# Mutating a minibinder against the ATP synthase epsilon subunit

The target is the epsilon subunit of ATP synthase F1, from the canis group.

Target sequence: MKYLSVEFITPDAFLEVTNVLSITSYTVDGEFVILPGHEKYIIELRSGIIKLKVDTGLSLFYILNPILKVDLYNCKILANQFINACDVNAVILKKYKQDIEKILHCISDKALLKMAQMQLNFINQIVS

Starting binder: QEEEEKDEKKRKRERKRREENFEKFEKVLEEFKEDFKESLEKKSDKGKDKLDKDMEKYFEKFMEYLWIRRFFKQ

The two are predicted to dock like this:
């Protein structure tokens, strides 16, 4: 065996990345690395960067509120949003911020405002 | 007239695709919720039991936010 198949699943998008040699991600307890053949496991990850090592190098994704499930060679990452690092630019980030700001004008519930603020914070951290 | 009808048909296809993707997301989310509960029930760890309750409330708020966000997207 040699490879993982990784699926990113969000409300707005789906992406499958195949031929993945390893996944490097982060939890509240630190770095978490997944290799092909990993025992069945489900875990909440910290928002931020996830690294997929492929034959050609590293594929980096920014992820918001991810939950990861692995079963041997299949990995699914459920998230609010993901952004391929190579697709990041000021135009895209500005659009995401504008979309979130529209939602903020329509929400009064504290818990929902917290979710919107978390999404805004996520976008702002990508700028750097 | 013909261009306007073509644009409307394109928008209907895109809306249907987005709806199918959201439905797939909801189905996977429910599968994750069940797998998460089963995983914690097998492991008798007090810290994990507390985390399971927090995660269930998180899933509920997560879905509510996504439904609201969906109304602001086309």
């Amino acid at each position: 065996m040699k490879y993982l198949s990784v699926e990113f699943i969000t409300p707005d998008a789906f992406l499958e990345v195949t031929n993945v040699l390893s996944i490097t991600s982060y939890t509240v307890d630190g770095e978490f690395v997944i290799l092909p053949g990993h025992e069945k496991y489900i875990i909440e990850l910290r928002s931020g960067i996830i690294k997929l090592k492929v034959d050609t190098g590293l594929s980096l994704f920014y992820i918001l509120n991810p939950i990861l499930k692995v079963d041997l060679y299949n990995c699914k990452i459920l998230a609010n949003q993901f952004i391929n690092a190579c697709d990041v630019n000021a135009v895209i980030l500005k659009k995401y911020k504008q979309d979130i700001e529209k939602i903020l004008h329509c929400i009064s519930d504290k818990a929902l405002l917290k979710m919107a603020q978390m999404q805004l914070n996520f976008i702002n951290q990508i700028v750097s | 007239q013909e261009e306007e009808e073509k644009d409307e048909k394109k928008r209907k296809r895109e809306r249907k695709r987005r709806e199918e993707n959201f439905e797939k997301f909801e189905k996977v989310l429910e599968e994750f919720k069940e797998d998460f509960k089963e995983s914690l029930e097998k492991k008798s760890d007090k810290g994990k039991d507390k985390l399971d309750k927090d995660m269930e409330k998180y899933f509920e708020k997560f879905m509510e936010y996504l439904w609201i966000r969906r109304f602001f997207k086309q």

Nothing here is measured in the laboratory; every structure and binding effect is a computed prediction.

## Phenylalanine 32 to isoleucine, leucine 40 to isoleucine

The binder's Phe32 lies against target Ile42, Ile67, Lys69, Lys76 and Leu78, while its Leu40 has no stable partner. Is the binder improved by these mutations? It appears not; predicted binding holds level. Ile32 keeps target Ile42, Lys69 and Leu78, so a smaller hydrophobic residue seems sufficient. The starting design remains the current lead.

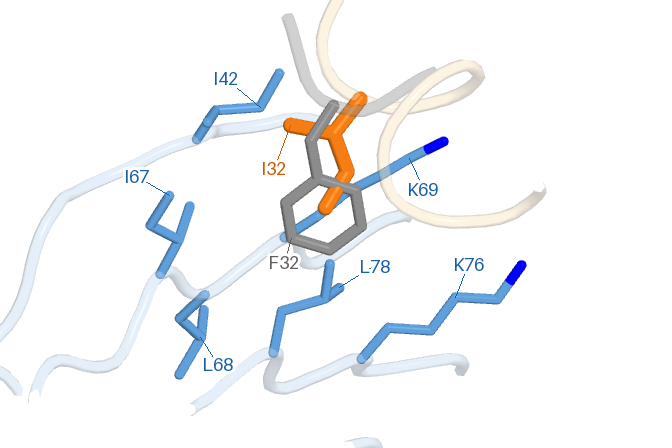
Phenylalanine 32 to isoleucine near target Ile42, Lys69 and Leu78, with the old side chain gray, the new one orange and target residues blue. The close-ups each come from a single predicted structure, whose polar contacts are dashed; a bond that most other predictions lack is treated as absent in the text.

## Glutamate 64 to valine, lysine 73 to glutamine

On the second helix, Glu64 touches target Leu112 and Lys73 forms a salt bridge with target Asp12. Is this mutant an upgrade? No, the prediction is more of a sidegrade. Val64 adds target Met115 while Gln73 gives up the bridge. Either both changes matter little or they cancel.

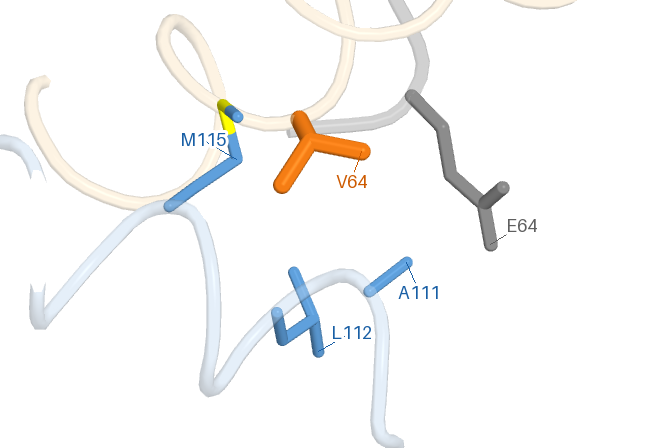
Glutamate 64 to valine beside target Leu112 and Met115.

## Glutamate 31 to alanine, phenylalanine 32 to arginine

Glu31 grazes target Lys76, and Phe32 covers the patch around target Ile67 and Leu78. Would these mutations be expected to raise or lower binding? Lower it, most likely, and sharply. No reliable pose emerges. Arginine plausibly clashes with a greasy patch flanked by lysines, though losing the glutamate may contribute.

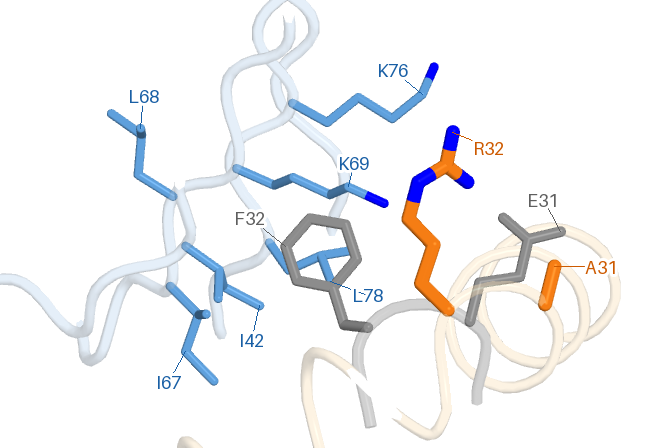
Phenylalanine 32 to arginine and glutamate 31 to alanine near target Lys69, Lys76 and Leu78.

## Leucine 29 to methionine, tyrosine 65 to tryptophan

Leu29 rests on target Leu78. Tyr65 meets target Ile103, Met115 and Ala116 and hydrogen-bonds to Gln119. What verdict would you give this mutant? Neutral; computed binding is flat. Met29 keeps its partner, and Trp65 loses the hydrogen bond but adds target Leu112, suggesting room for a larger ring.

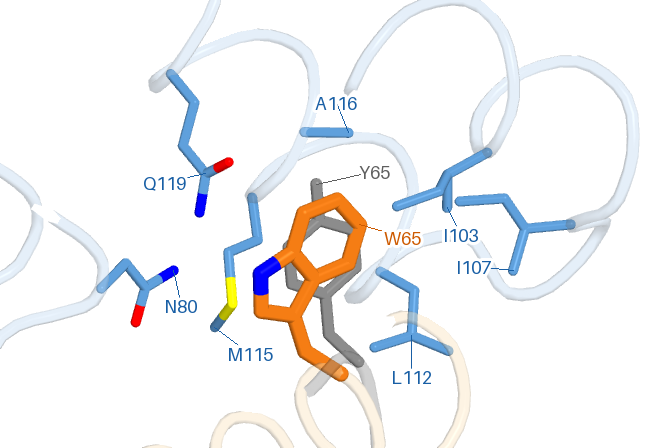
Tyrosine 65 to tryptophan among target Ile103, Leu112, Met115 and Gln119.

## Phenylalanine 25 to tyrosine, phenylalanine 62 to lysine

Phe25 sits against target Ile9, Thr10, Pro11 and Leu78, and Phe62 against target Asn80. Do these mutations damage binding? They don't; predicted binding improves, and this mutant becomes the current lead. Tyr25 keeps the same neighbours. Lys62 hydrogen-bonds to target Asn80 and the Asn65 backbone while lying along Ile67. That polar spot may suit an amine better than a ring, though neither mutation is tested alone.

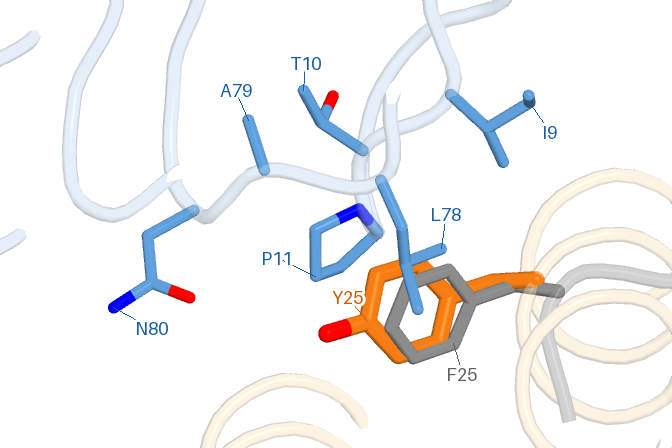
Phenylalanine 25 to tyrosine beside target Ile9, Pro11 and Leu78.

## Phenylalanine 22 to tyrosine, lysine 62 to arginine

Phe22 touches target Pro11, and Lys62 links target Asn65 and Asn80. Is the binder improved by these conservative swaps? It appears not; modelled binding worsens. Both new residues keep the old contacts, and Arg62 even reaches target Met115. Binder Tyr58 exchanges a hydrogen bond to target Asn65 for one to Glu44, but the contacts offer no clear explanation.

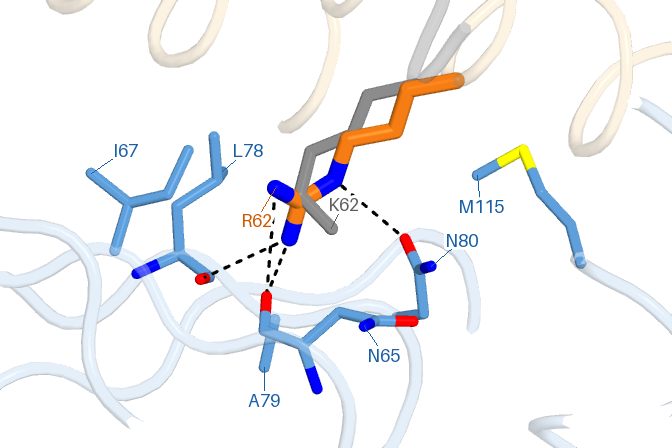
Lysine 62 to arginine near target Asn65, Asn80 and Met115.

## Glutamate 64 to lysine, tyrosine 65 to asparagine

Glu64 touches target Leu112, close to the like-charged Asp109. Tyr65 contacts target Asn80, Met115 and Gln119. Is this mutant an upgrade? No, a predicted downgrade. Lys64 bridges to target Asp109, but binder Lys61 loses its own bridge there, and Asn65 hardly reaches the target. Losing the ring's packing is a likely cost.

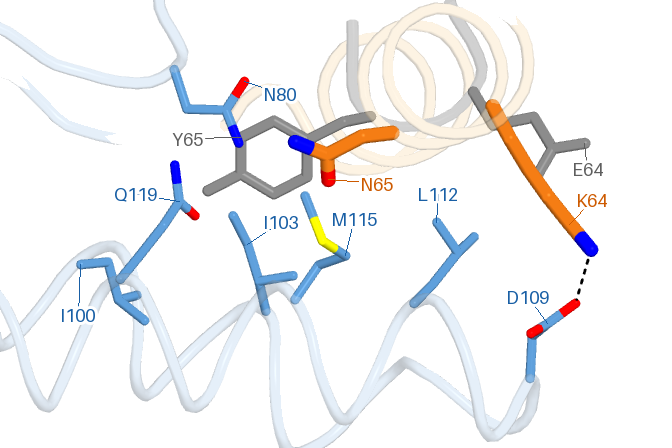
Tyrosine 65 to asparagine and glutamate 64 to lysine near target Asp109, Met115 and Gln119.

## Tyrosine 25 to arginine, tyrosine 58 to leucine

Tyr25 covers target Ile9, Thr10, Pro11 and Leu78. Tyr58 lies on target Glu44 and Ile67 and hydrogen-bonds to the Asn65 backbone. Would you expect binding to rise or fall? Fall, most likely, and steeply. The model cannot place this mutant with confidence. One suspect is the charge that Arg25 brings to a largely nonpolar surface.

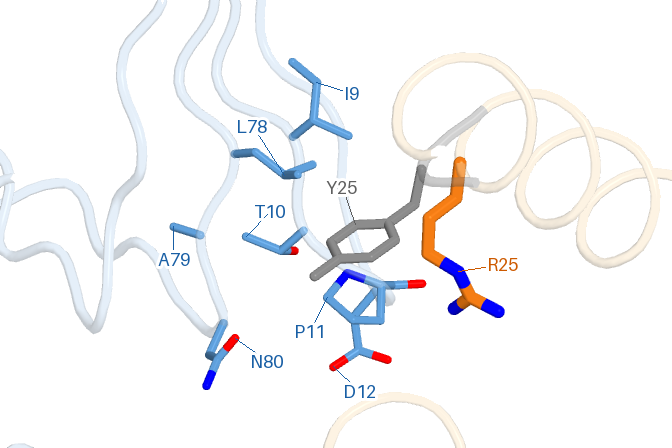
Tyrosine 25 to arginine, laid onto the earlier design's pose, near target Ile9, Pro11 and Leu78.

## Glutamate 64 to arginine, arginine 69 to proline

Glu64 still sits by target Asp109 and Leu112, while Arg69 pairs with target Asp12 and touches Ile103. What is your verdict? Unfavourable; predicted binding goes down. Arg64 gains a bridge to target Asp109, but Pro69 makes no lasting contact and the pose shifts. Proline lacks the backbone hydrogen a helix needs, so it may distort this one.

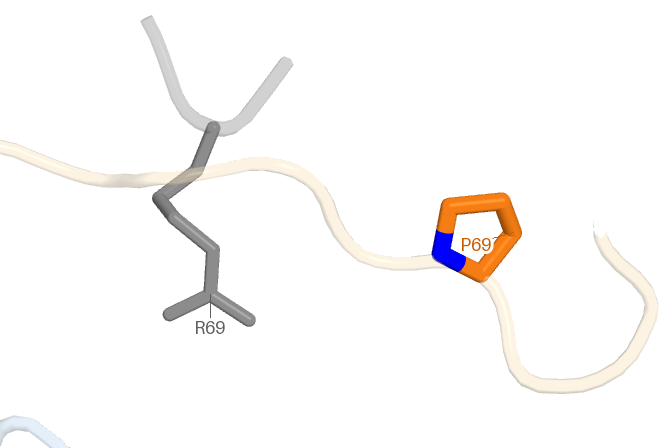
Arginine 69 to proline, with the old binder laid onto the new pose and no target residue near enough to draw.

## Leucine 51 to arginine, tyrosine 58 to leucine

Leu51 has no regular partner, and Tyr58 contacts target Glu44, Asn65 and Ile67. Does this pair damage binding? It doesn't; computed binding improves, giving a new current lead. Arg51 bridges to target Asp29, Leu58 keeps target Glu44 and Ile67, and binder Met55 settles onto target Ile42 and Ile43. Either the bridge or the repacking could help. Since Leu58 is tolerated here, Arg25 probably caused the earlier collapse.

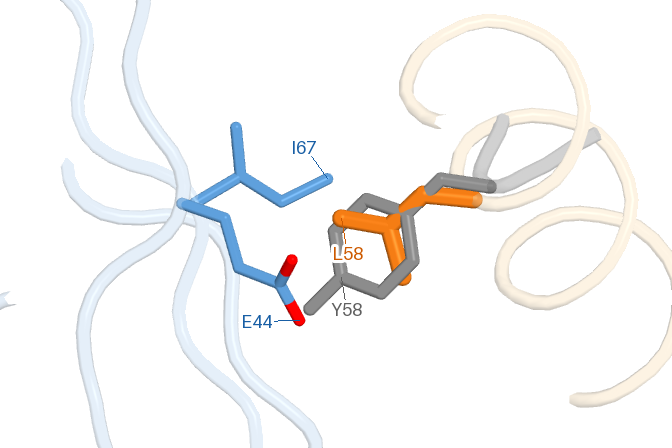
Tyrosine 58 to leucine beside target Glu44 and Ile67, with the old binder laid onto the new pose.

## Phenylalanine 59 to leucine, isoleucine 68 to alanine

Phe59 leans on target Ile67, and Ile68 on target Leu112 and Met115. Is the binder improved by trimming them? It appears not; the prediction hardly moves. Ala68 keeps both partners. Leu59 only brushes target Ile67, but binder Met55 now touches that residue, perhaps compensating.

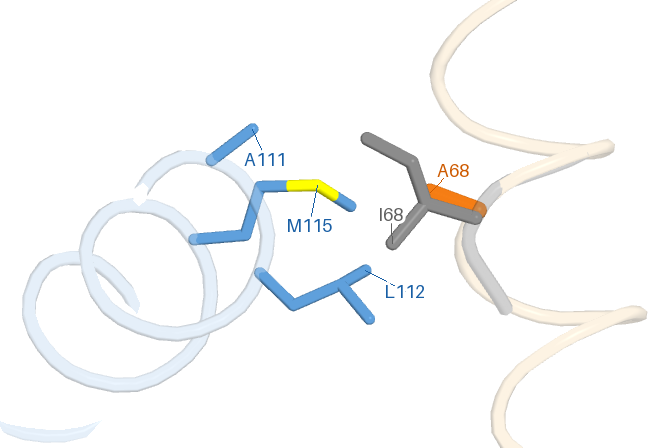
Isoleucine 68 to alanine beside target Leu112 and Met115.

## Tyrosine 25 to isoleucine, glutamate 38 to serine

Tyr25 spans target Ile9, Thr10, Pro11 and Leu78, while Glu38 skims target Lys40. Is this an upgrade? No, a large predicted downgrade. Ile25 keeps the same neighbours and Ser38 has no steady one, so their contacts explain little. Binder Val28 loses target Leu78 and binder Tyr65 loses target Pro11, hinting that a flat ring at 25 helps seat both helices.

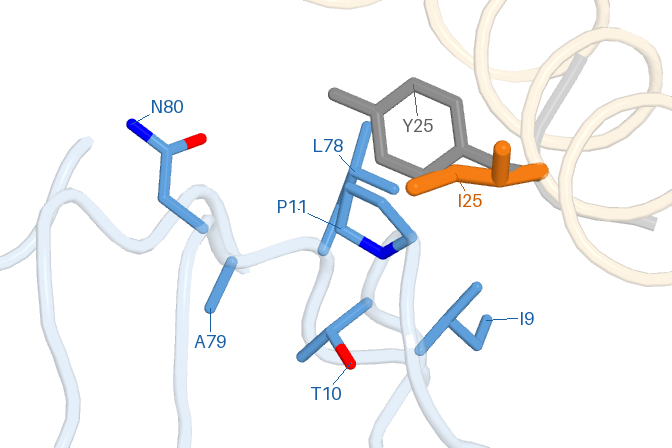
Tyrosine 25 to isoleucine against target Ile9, Pro11 and Leu78.

## Glutamate 31 to phenylalanine, phenylalanine 59 to asparagine

In the current lead, Glu31 forms salt bridges with target Lys69 and Lys76, and Phe59 touches target Ile67. Should these mutations raise or lower binding? Lower it greatly, the prediction says, leaving no trustworthy pose. The mutant removes an acid facing lysines and puts a polar amide by a hydrophobic residue; either could be responsible.

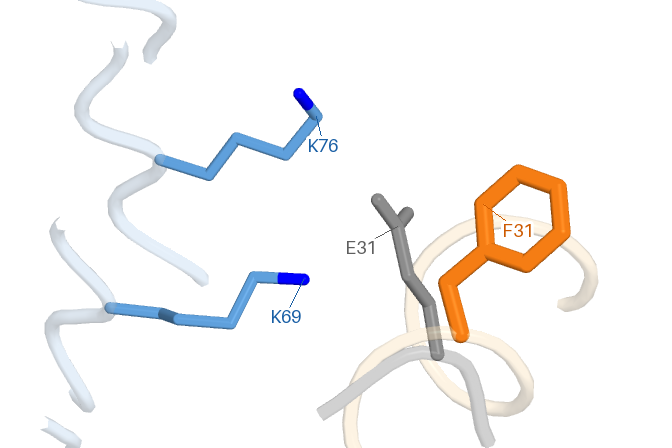
Glutamate 31 to phenylalanine near target Lys69 and Lys76.

## Valine 28 to methionine, leucine 29 to phenylalanine

Val28 touches target Ile9 and Leu78, and Leu29 also meets that leucine. What verdict does enlarging both deserve? Unfavourable; modelled binding drops. Phe29 stays on target Leu78, but Met28 leaves it for Lys76, and binder Tyr65 loses target Pro11 and its hydrogen bond to the Asn80 backbone. The extra bulk may crowd a close fit.

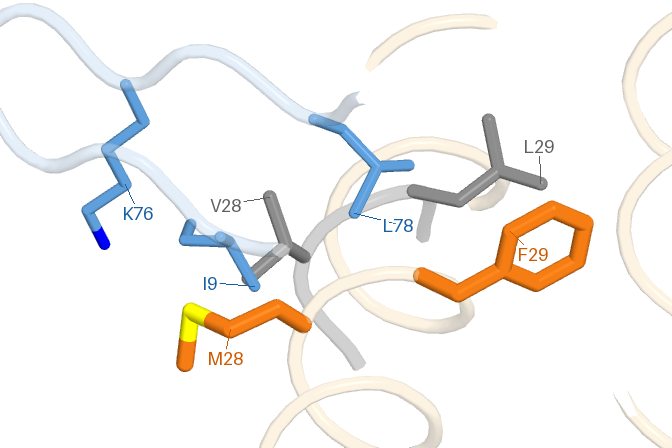
Valine 28 to methionine and leucine 29 to phenylalanine near target Ile9, Lys76 and Leu78.

## Lysine 24 to leucine, arginine 69 to methionine

Lys24 lies against target Phe14. Arg69 touches target Pro11 and bridges to Asp12. Do these mutations damage binding? They don't; predicted binding improves, and the mutant takes over as the current lead. Leu24 keeps target Phe14 and Met69 keeps target Pro11, while binder Asn21 regains hydrogen bonds to the backbone of target Thr10 and Pro11. Nonpolar side chains plausibly suit these nonpolar partners, though the credit cannot be divided.

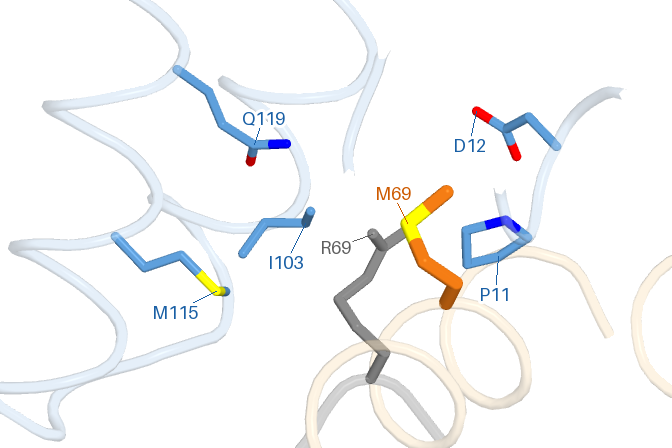
Arginine 69 to methionine near target Pro11 and Asp12.

## Arginine 51 to leucine, tyrosine 65 to tryptophan

Arg51 by now has no persistent target contact. Tyr65 lies among target Pro11, Asn80, Met115 and Gln119, hydrogen-bonding to Gln119 and the Asn80 backbone. Is the binder improved by this pair? It appears not; computed binding is unchanged. Trp65 keeps everything except the bond to target Gln119. Leu51 also lacks a partner, so the arginine seems dispensable here.

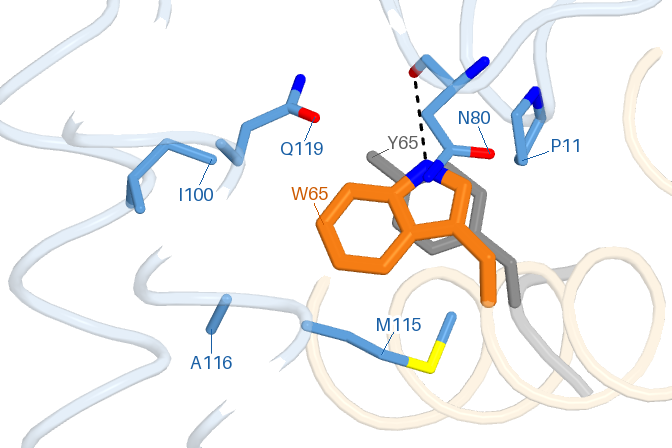
Tyrosine 65 to tryptophan among target Pro11, Asn80, Met115 and Gln119.

## Asparagine 21 to aspartate, aspartate 35 to leucine

Asn21 hydrogen-bonds to the backbone of target Thr10 and Pro11, and Asp35 bridges to target Lys40 and Lys69. Is this mutant an upgrade? No, a severe predicted downgrade, without a dependable pose. Aspartate cannot donate hydrogen bonds as an amide does and may repel target Asp12, while leucine cannot pair with lysines. Either loss could matter.

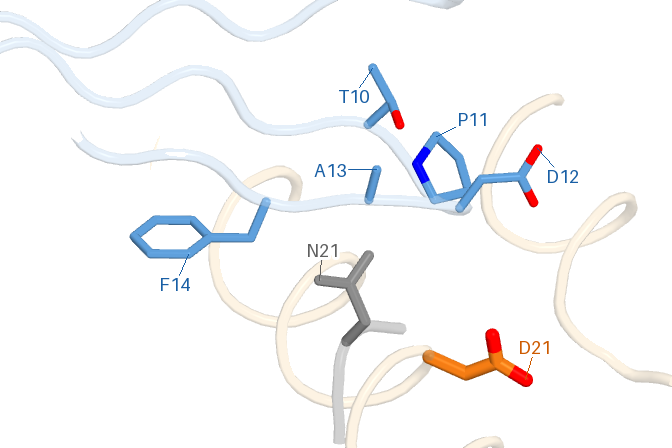
Asparagine 21 to aspartate, laid onto the earlier design's pose, near target Thr10, Pro11 and Asp12.

## Asparagine 21 to glutamine, arginine 70 to lysine

Besides bonding to that backbone, Asn21 touches target Ala13; Arg70 has no steady partner. Would binding be expected to rise or fall? Neither; it likely stays the same. Gln21 hydrogen-bonds to the backbone of target Thr10 and Ala13, and Lys70 stays unengaged. A neutral amide of either length seems to serve.

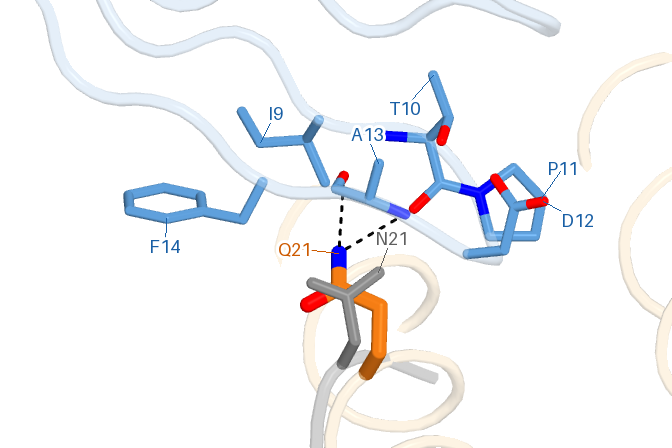
Asparagine 21 to glutamine near target Thr10, Asp12 and Ala13.

## Tyrosine 65 to phenylalanine, lysine 73 to leucine

Tyr65 hydrogen-bonds to target Asn80 and Gln119. Lys73 bridges to target Asp12 and Asp99, near the like-charged Lys95. What is the verdict? Neutral; predicted binding is flat. Phe65 loses the hydrogen bonds but keeps the packing, and Leu73 just grazes target Asp12. The ring apparently matters more than these polar links.

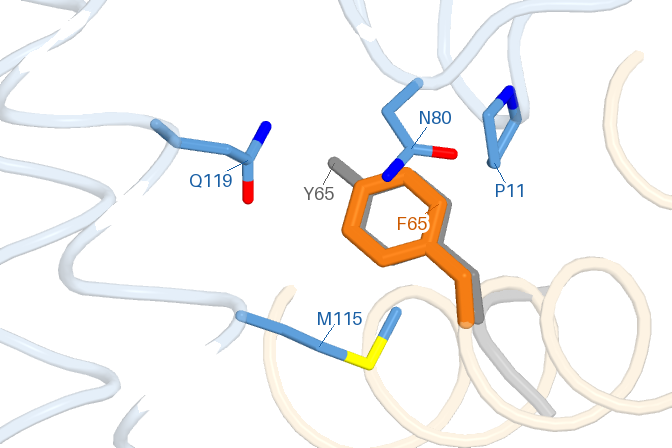
Tyrosine 65 to phenylalanine among target Pro11, Asn80, Met115 and Gln119.

## What this target wants

The best design carries Leu24, Tyr25, Arg51, Leu58, Lys62 and Met69. It has a confidently modelled interface and is predicted to bind far better than the start.

Final binder: QEEEEKDEKKRKRERKRREENFELYEKVLEEFKEDFKESLEKKSDKGKDKRDKDMEKLFEKKMEYLWIMRFFKQ

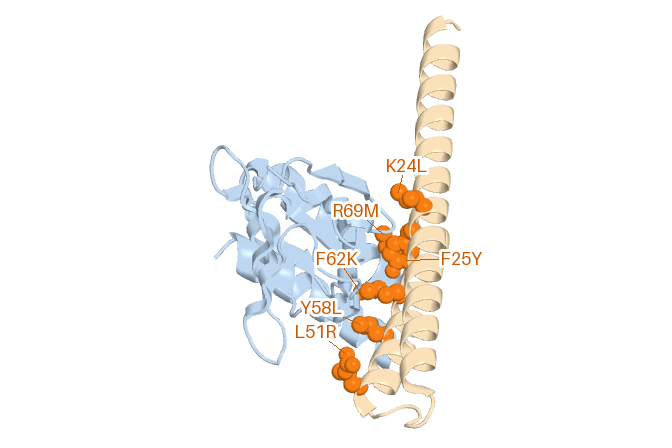
The whole final complex, target pale blue and binder pale orange, with side chains that differ from the start as orange spheres.

On the binder's first helix, the predictions favor an aromatic ring at 25 over target Ile9, Pro11 and Leu78, modest hydrophobic residues at 28 and 29, and a nonpolar one at 32. Around these, they favor a neutral amide at 21, leucine at 24 against target Phe14, and acids at 31 and 35 facing the target's lysines.

On the second helix, they favor hydrophobic residues at 55, 58 and 59 around target Ile67, lysine at 62 between target Asn65 and Asn80, an aromatic ring at 65, and methionine at 69 against target Pro11. Binder positions 51, 68, 70 and 73 look forgiving.

The predictions discourage arginine at 25 or 32, isoleucine at 25, aspartate at 21, asparagine at 59 or 65, proline at 69, and enlarging 28 and 29 together. A positive charge at 64 brings no predicted gain in either mutant carrying it, despite its salt bridge. Because every mutation is tried with a partner, these preferences remain inferences.